# A minibinder for a mycobacterial phosphohydrolase

The surface this binder covered, on a phosphohydrolase from Mycobacteriaceae, was formed by helices and neighbouring loops, including the target's C-terminal tail. It offered mostly nonpolar side chains, with several arginines among them. The 66-residue binder met it with an N-terminal loop and two helices.

Target sequence: MTQLIDAHAVTDDVLARFHEFLGPDAQRYRNHVYRCLNYQRILLQLNVIPDDVALAWALHDIGVWTTGWDYIEPSLQYVDELASAYGVDNVERARQMVEWHHKLRPCEDRWTETFRVADRIDVSRGLIRSGVPRTDITQVVQAFPYLGFQALLVRTAASWTLKHPLHPMPMLRW

Starting binder: NIFDNPGNLTEEERRLLREFFRDIGIFIALGLSEVIEDEESSEEDVREILAFAKTIKREYIRFFER

A model of the two together, with the target as the first chain:
Amino acid sequence: MTQLIDAHAVTDDVLARFHEFLGPDAQRYRNHVYRCLNYQRILLQLNVIPDDVALAWALHDIGVWTTGWDYIEPSLQYVDELASAYGVDNVERARQMVEWHHKLRPCEDRWTETFRVADRIDVSRGLIRSGVPRTDITQVVQAFPYLGFQALLVRTAASWTLKHPLHPMPMLRW
Amino acid sequence: NIFDNPGNLTEEERRLLREFFRDIGIFIALGLSEVIEDEESSEEDVREILAFAKTIKREYIRFFER
């Protein structure tokens, strides 16, 4: 049984900062963030998460609530704006993780690749495991229940696609 | 954006894109299942998700059935 990270000062402070945007979705987004954070640290075989990675997880989807389904660029702006407030030295790594997490090509950088993979594990509700043991996924989900996160994402995608039928997934890049 | 220009894909790009379409199929199925179980959801919610799925299918056809 792995030791879960269930709190991180940078992550939680950033989420609190966006609490009014997140509204009723605050808990489901926090749970998504902490599930992903634990998948990534398991893949990296770490017991702690650096502040730049914690910042990146908190902000990676935040643009969904501030702007909409084309959320990568708004999320990157927040990384740029908030990094100094949290003493994050490696701003470029944080930006790269957020920028690449919906790219189809794997990244050679271990931090960025495990970030990308962790998000895919979670979006698939653990059907895609990518090297995280099933028992660890079960433990993570027990600690951080989904709370309808996938329904939220698919409804958001559907609503966007009605207005943008040629670009249903605007965040997808090679 | 991937959907802007389907152009000539390498074999690796085709493999990655097939993998993506499988993954987005899972995403849609899981999300739709949750919406159907939600008593507060409407028929319009389901209809919109099915329209999204249809759009994704059209993109699949555009890339792989030429």
């Amino acid at each position: 049984m792995t030791q879960l990270i269930d709190a991180h000062a940078v992550t939680d402070d950033v989420l609190a900062r966006f609490h009014e945007f997140l509204g009723p979705d605050a808990q489901r987004y926090r749970n998504h963030v902490y599930r992903c954070l634990n998948y990534q640290r398991i893949l990296l075989q770490l017991n702690v998460i650096p502040d730049d990675v914690a910042l990146a997880w908190a902000l990676h989807d935040i643009g969904v609530w501030t702007t909409g389904w084309d959320y990568i660029e708004p999320s990157l702006q927040y990384v740029d704006e908030l990094a100094s407030a949290y003493g994050v030295d490696n701003v470029e790594r944080a930006r790269q993780m957020v920028e690449w997490h919906h790219k189809l090509r794997p990244c050679e950088d271990r931090w960025t690749e495990t970030f990308r993979v962790a998000d895919r594990i979670d979006v698939s509700r653990g059907l895609i495991r990518s090297g995280v043991p099933r028992t660890d996924i079960t433990q993570v989900v027990q600690a951080f229940p989904y709370l309808g996160f996938q329904a939220l994402l698919v409804r958001t995608a559907a609503s966007w696609t009605l207005k943008h039928p040629l670009h249903p997934m605007p965040m997808l890049r090679w | 954006n991937i959907f802007d220009n389907p152009g000539n894909l390498t074999e690796e790009e085709r493999r990655l894109l097939r993998e993506f379409f499988r993954d987005i199929g899972i995403f849609i199925a899981l999300g739709l299942s949750e919406v159907i179980e939600d008593e507060e959801s409407s028929e319009e919610d389901v209809r919109e998700i099915l329209a999204f799925a249809k759009t994704i299918k059209r993109e699949y056809i555009r890339f792989f059935e030429r």

All structures and outcomes here were computed, and none was checked by experiment. Each design was made from, and compared with, the best so far, called the current lead. Substitutions always refer to the binder.

## The N-terminal loop and the helical face

The predicted affinity conferred by N1F, I26Q and I28M trailed that of the current lead. In the binder's loop, N1 had hydrogen-bonded to the target backbone at M169, P170 and L172, whereas phenylalanine, lacking polar side-chain groups, only lay against H167, P170 and R173. In helix 1, Q26 gave up the contact with target S124, and position 28 still only grazed V154. Binder D45 also lost its salt bridge to R155. The lost polar bonds may have mattered, but no substitution was isolated.

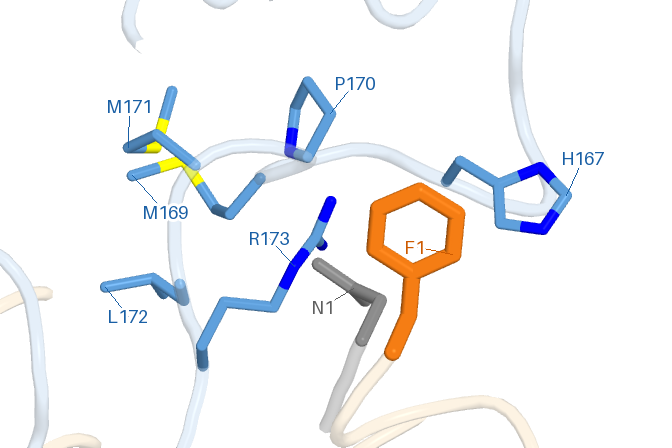
N1F beside target M169, P170 and L172, with the old side chain gray, the new one orange and target residues blue. Dashes in these pictures mark polar contacts in a single prediction; only those that persist from model to model count as bonds in the text.

The sequence containing F3Y, L16F and E34Q was predicted to bind about as tightly as the current lead. In the loop, Y3 gained a hydrogen bond to the backbone of target M169 but left L172. In helix 1, F16 added target P106 to its contacts with L104 and R105, and Q34 replaced a salt bridge to R125 with a hydrogen bond. Binder D4 lost its bond to H167. Gains and losses may have cancelled, and the lead stayed.

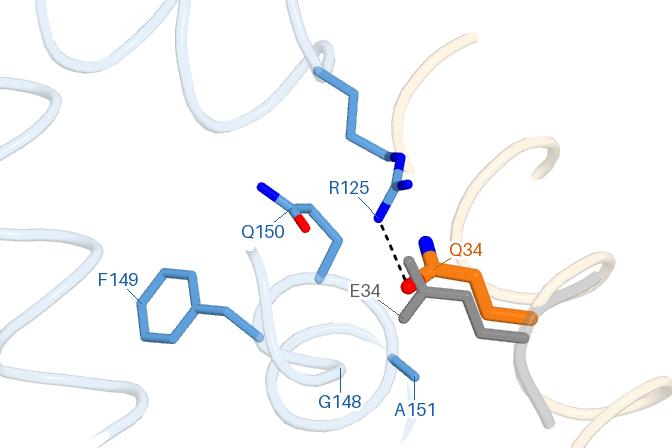
E34Q with target R125, Q150 and A151.

What E13Q, F27M and F52H produced in the model was essentially unaltered binding. Neutral Q13 lost the salt bridge to target R105 but stayed against W174. M27 kept V123 while losing L153 and V154. In helix 2, H52 touched less of the target than phenylalanine had, but remained against A157, A158 and T161 and hydrogen-bonded to the threonine. The set was not kept.

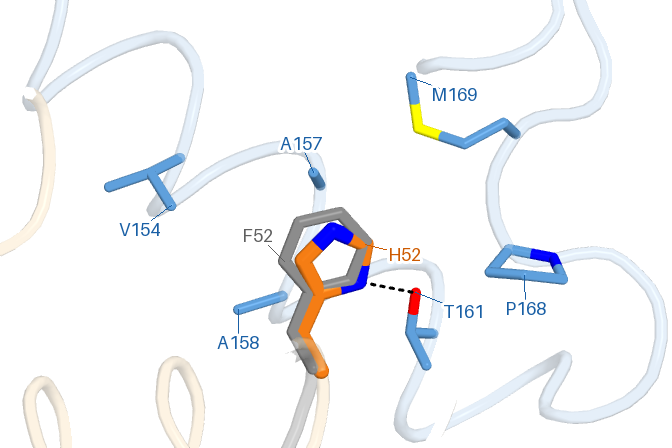
F52H with target A157, A158 and T161.

With F52A alone, predicted binding deteriorated. F52 had filled a broad patch made of target V154, A157, A158, T161, P168 and M169. The variant had no reliable modelled pose, but a methyl group presumably could not cover that surface.

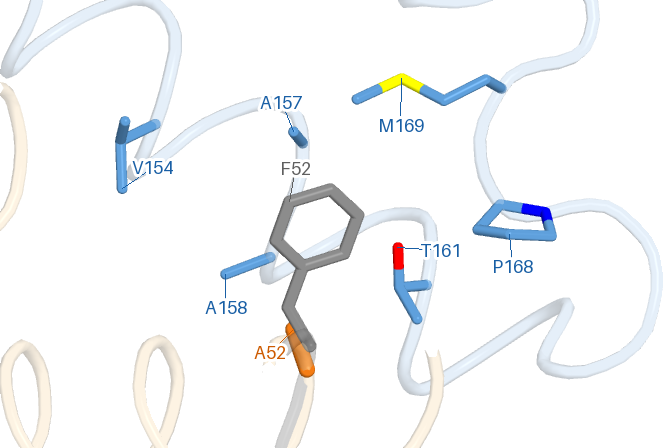
F52A with target V154, A157, A158, T161, P168 and M169.

The computed affinity conferred by E13N, I26L and E34Q fell far below that of the current lead. The original helix 1 residues had engaged target R105 and W174, S124, and R125 and A151, respectively, and the variant could not be placed with confidence. Earlier designs had tolerated losing either salt bridge, so losing both may have been too much, although N13 or L26 could also have been responsible.

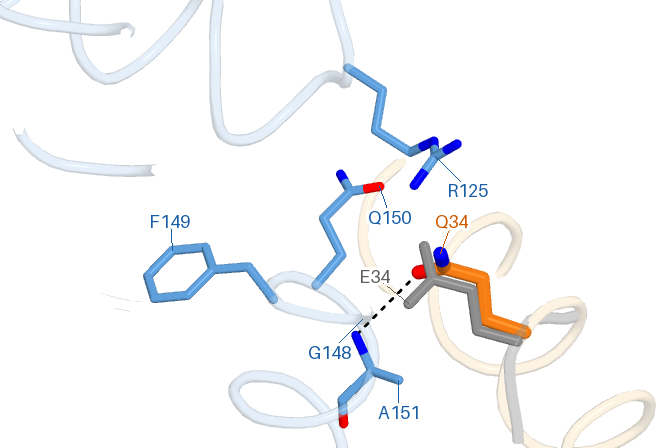
E34Q with target R125, G148 and A151.

The sequence containing L30S bound with roughly unchanged tightness in the model and was not kept. Leucine in helix 1 had rested on target S124 and R125, and the smaller serine kept only R125. Binder I26 picked up L127, while D45 lost its salt bridge to R155. A large nonpolar side chain seemed dispensable at position 30.

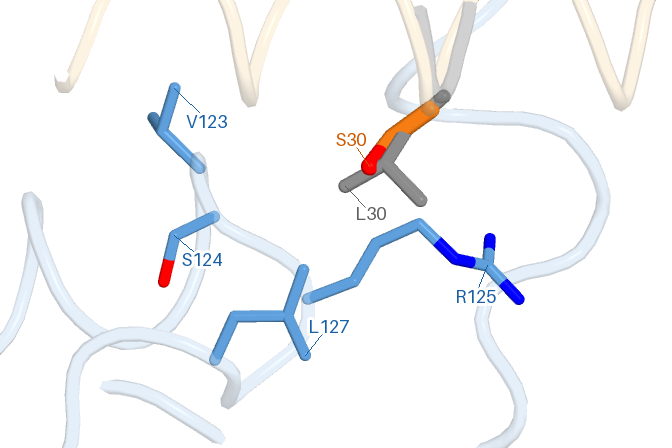
L30S with target S124, R125 and L127.

What F27Y produced was much weaker predicted binding, with no dependable pose. F27 had sat against target V123, L153 and V154. Methionine had been tolerated there alongside other changes, so the likely problem was the added hydroxyl, which needs room and a polar partner.

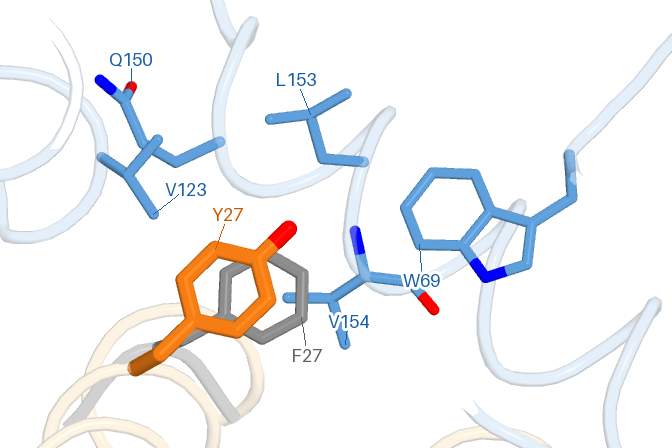
F27Y with target V123, L153 and V154.

With E19R, modelled binding deteriorated sharply. E19, in helix 1, had only brushed target R120. No convincing pose emerged, but placing one positive charge near another plausibly caused repulsion.

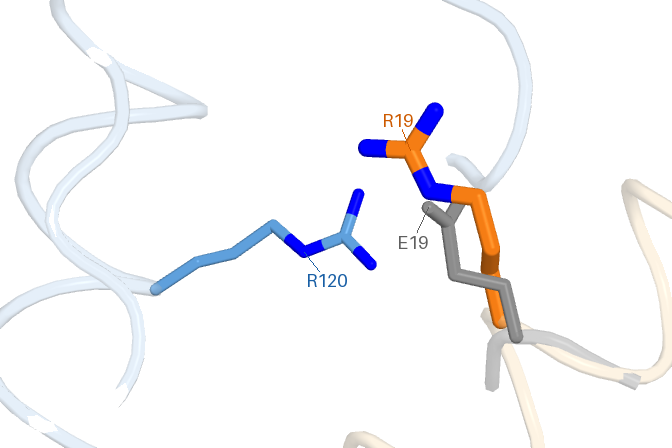
E19R near target R120, with the variant laid onto the earlier design's pose.

The predicted affinity conferred by F52L trailed that of the current lead by a wide margin, and its placement was uncertain. Since alanine had also failed and histidine had been tolerated in combination, the patch around target A157 and T161 seemed to prefer a flat ring. The contacts did not explain why leucine fared worse than alanine.

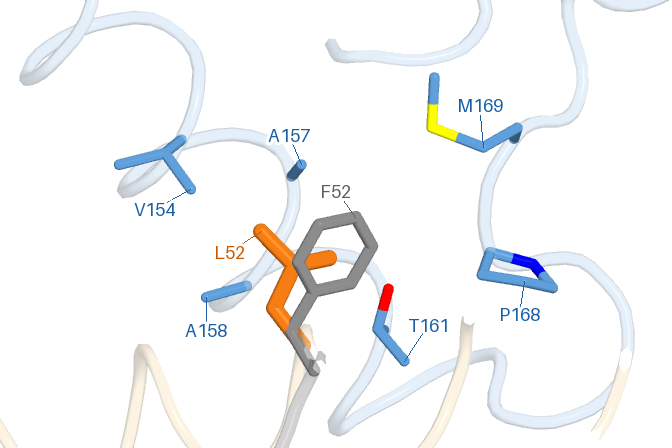
F52L with target A157, A158 and T161, with the variant laid onto the earlier design's pose.

## Helix 1 and the neighbouring face of helix 2

The sequence containing F20Y was predicted to bind more tightly and became the current lead. Tyrosine kept phenylalanine's contacts with target L104 and L172, while binder F27 gained A157 and E34 gained Q150. No hydrogen bond from the new hydroxyl to the target appeared, so the benefit may have come from a small adjustment in how helix 1 sat.

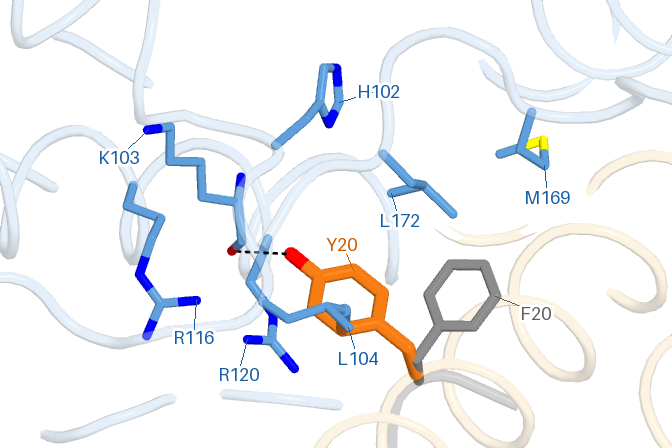
F20Y with target L104, R120 and L172.

What V35L produced was weaker computed binding. Leucine touched target A151 and R155, as valine had. Binder F3 gained L172, but I24 lost M169 and D38 lost a salt bridge to R155. The longer side chain may have nudged the helix out of position.

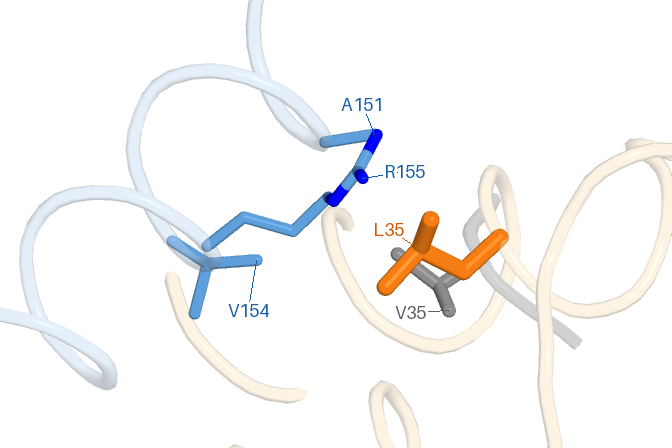
V35L with target A151, V154 and R155.

With E19D, predicted binding held steady, and the lead was retained. In that lead, E19 formed a salt bridge with target R120, which the shorter aspartate did not maintain. Read with E19R, this suggested that avoiding a positive charge mattered more than making the bridge.

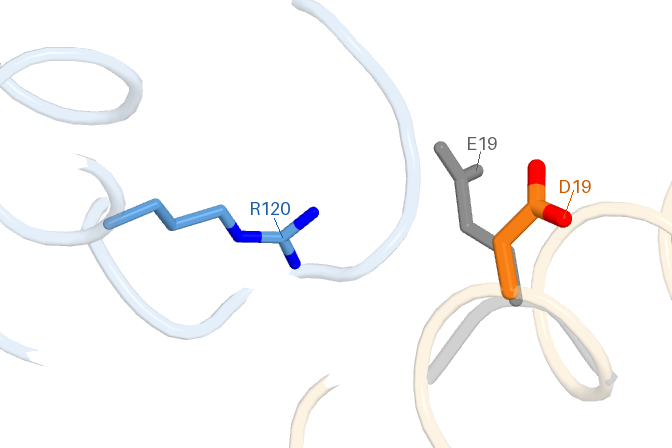
E19D near target R120.

The modelled affinity conferred by L32V trailed that of the current lead. L32 had only skimmed target V154, and valine made no lasting contact. So small a change hardly explained the result. Valine's lower helix propensity, or altered packing within the binder, might have contributed.

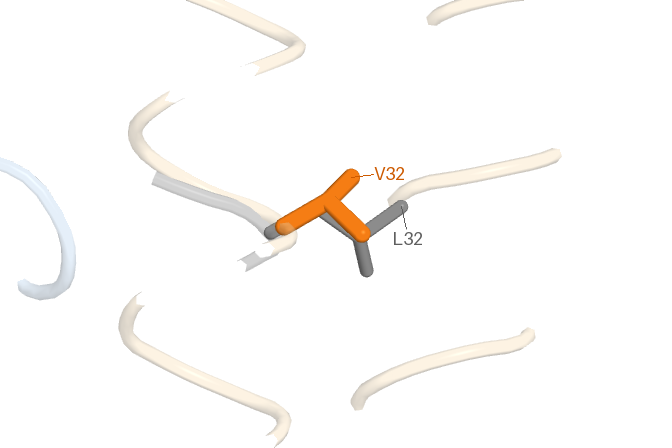
L32V, with no target residue close enough to be drawn.

The sequence containing I49F was predicted to bind far more loosely and had no trustworthy pose. I49, in helix 2, had rested on target V154, which binder F27 and F52 also touched. Another ring may have overcrowded that spot.

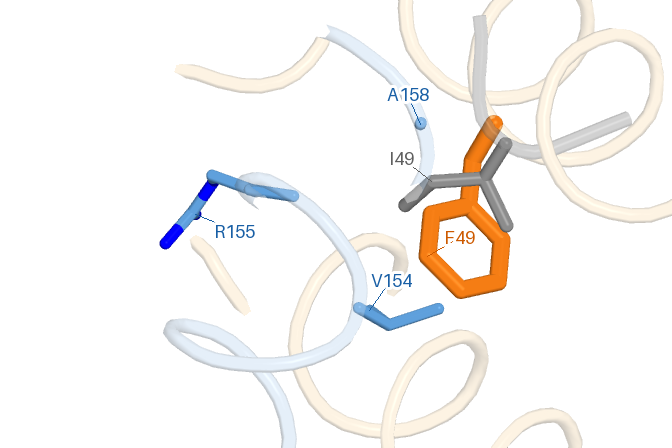
I49F with target V154, R155 and A158, with the variant laid onto the earlier design's pose.

## Along the target's C-terminal loop

What F3L, E13Q and Y20F produced was much weaker predicted binding, without a credible pose. In the lead, F3 had lain against target P168 and M169, E13 against R105 and W174, and Y20 against L104 and L172. Both Q13 and F20 had appeared in viable models, which cast suspicion on the loss of the F3 ring, though the combination could equally have been at fault.

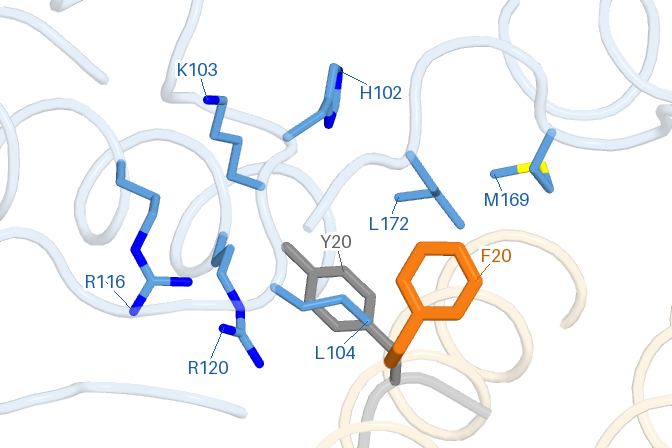
Y20F with target L104 and L172, with the variant laid onto the earlier design's pose.

With I2P, predicted binding improved, giving a new current lead. Isoleucine had touched target L104, L172, R173 and W174, while proline touched only W174. Binder F3 moved from P168 toward L104 and L172, and N1 traded its bonds to M169 and P170 for contact with W174. Proline restricts the backbone and stacks well on tryptophan, so a better-organized loop may have outweighed the lost contacts.

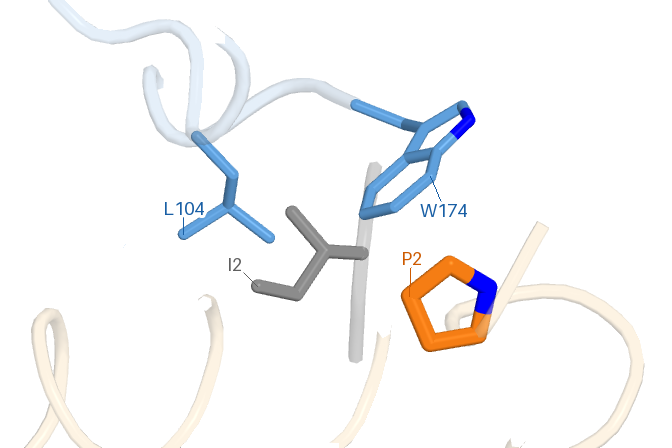
I2P with target L104 and W174, with the old binder laid onto the new pose.

The predicted affinity conferred by E48L, T55I and E59H exceeded that of the current lead, and these helix 2 substitutions were kept. L48 added target A158 to the existing L162 contact, and I55 stayed on T161 while trading P168 for P165. H59 kept P168, added L166 and hydrogen-bonded to the P165 backbone. Binder N1 also bonded to the target backbone at M169, P170 and L172. Replacing acidic and polar groups plausibly suited this largely nonpolar stretch, but no single substitution could be credited.

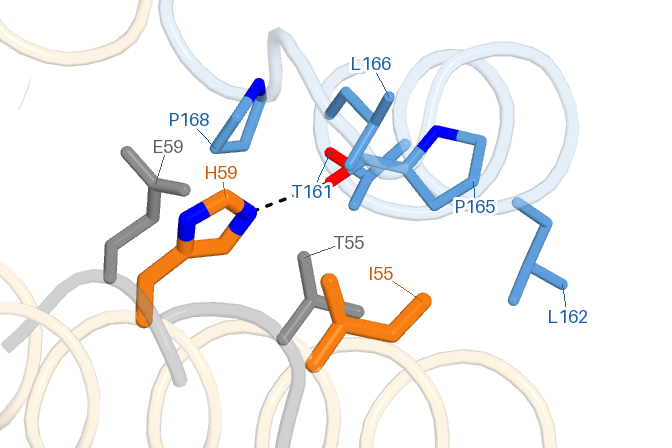
T55I and E59H with target T161, P165, L166 and P168.

## What the target asked of a binder

The best design carried I2P, F20Y, E48L, T55I and E59H. It had a confidently modelled interface and was predicted to bind far better than the start.

Final binder: NPFDNPGNLTEEERRLLREYFRDIGIFIALGLSEVIEDEESSEEDVRLILAFAKIIKRHYIRFFER

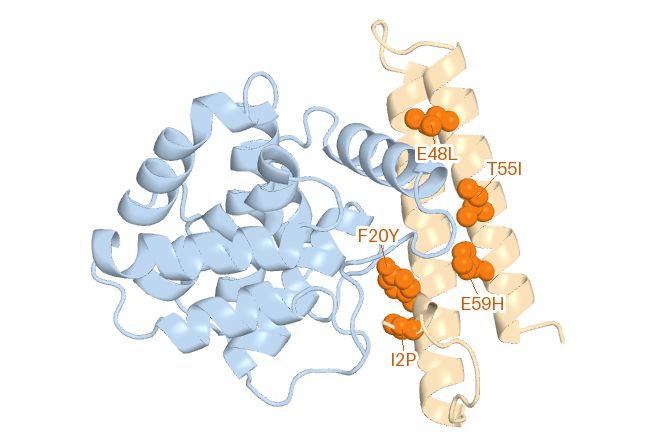
The final complex, with the target pale blue, the binder pale orange and side chains that differ from the start as orange spheres.

The predictions favored a closely fitted nonpolar centre around target V154, with a flat ring at binder position 52, a hydroxyl-free hydrophobic side chain at 27, and the original I49 and V35. They favored tyrosine at 20 against target L104 and L172, proline at 2 against W174, and the combination of L48, I55 and H59 along the target from A158 to P168. Less certainly, they supported keeping polar N1, aromatic F3 and at least one of the binder's acids E13 and E34 facing the target's arginines. Position 30 tolerated a small polar residue.

The changes they disfavored were alanine or leucine at 52, tyrosine at 27, extra bulk at 35 or 49, valine at 32, and a positive charge at 19 beside target R120.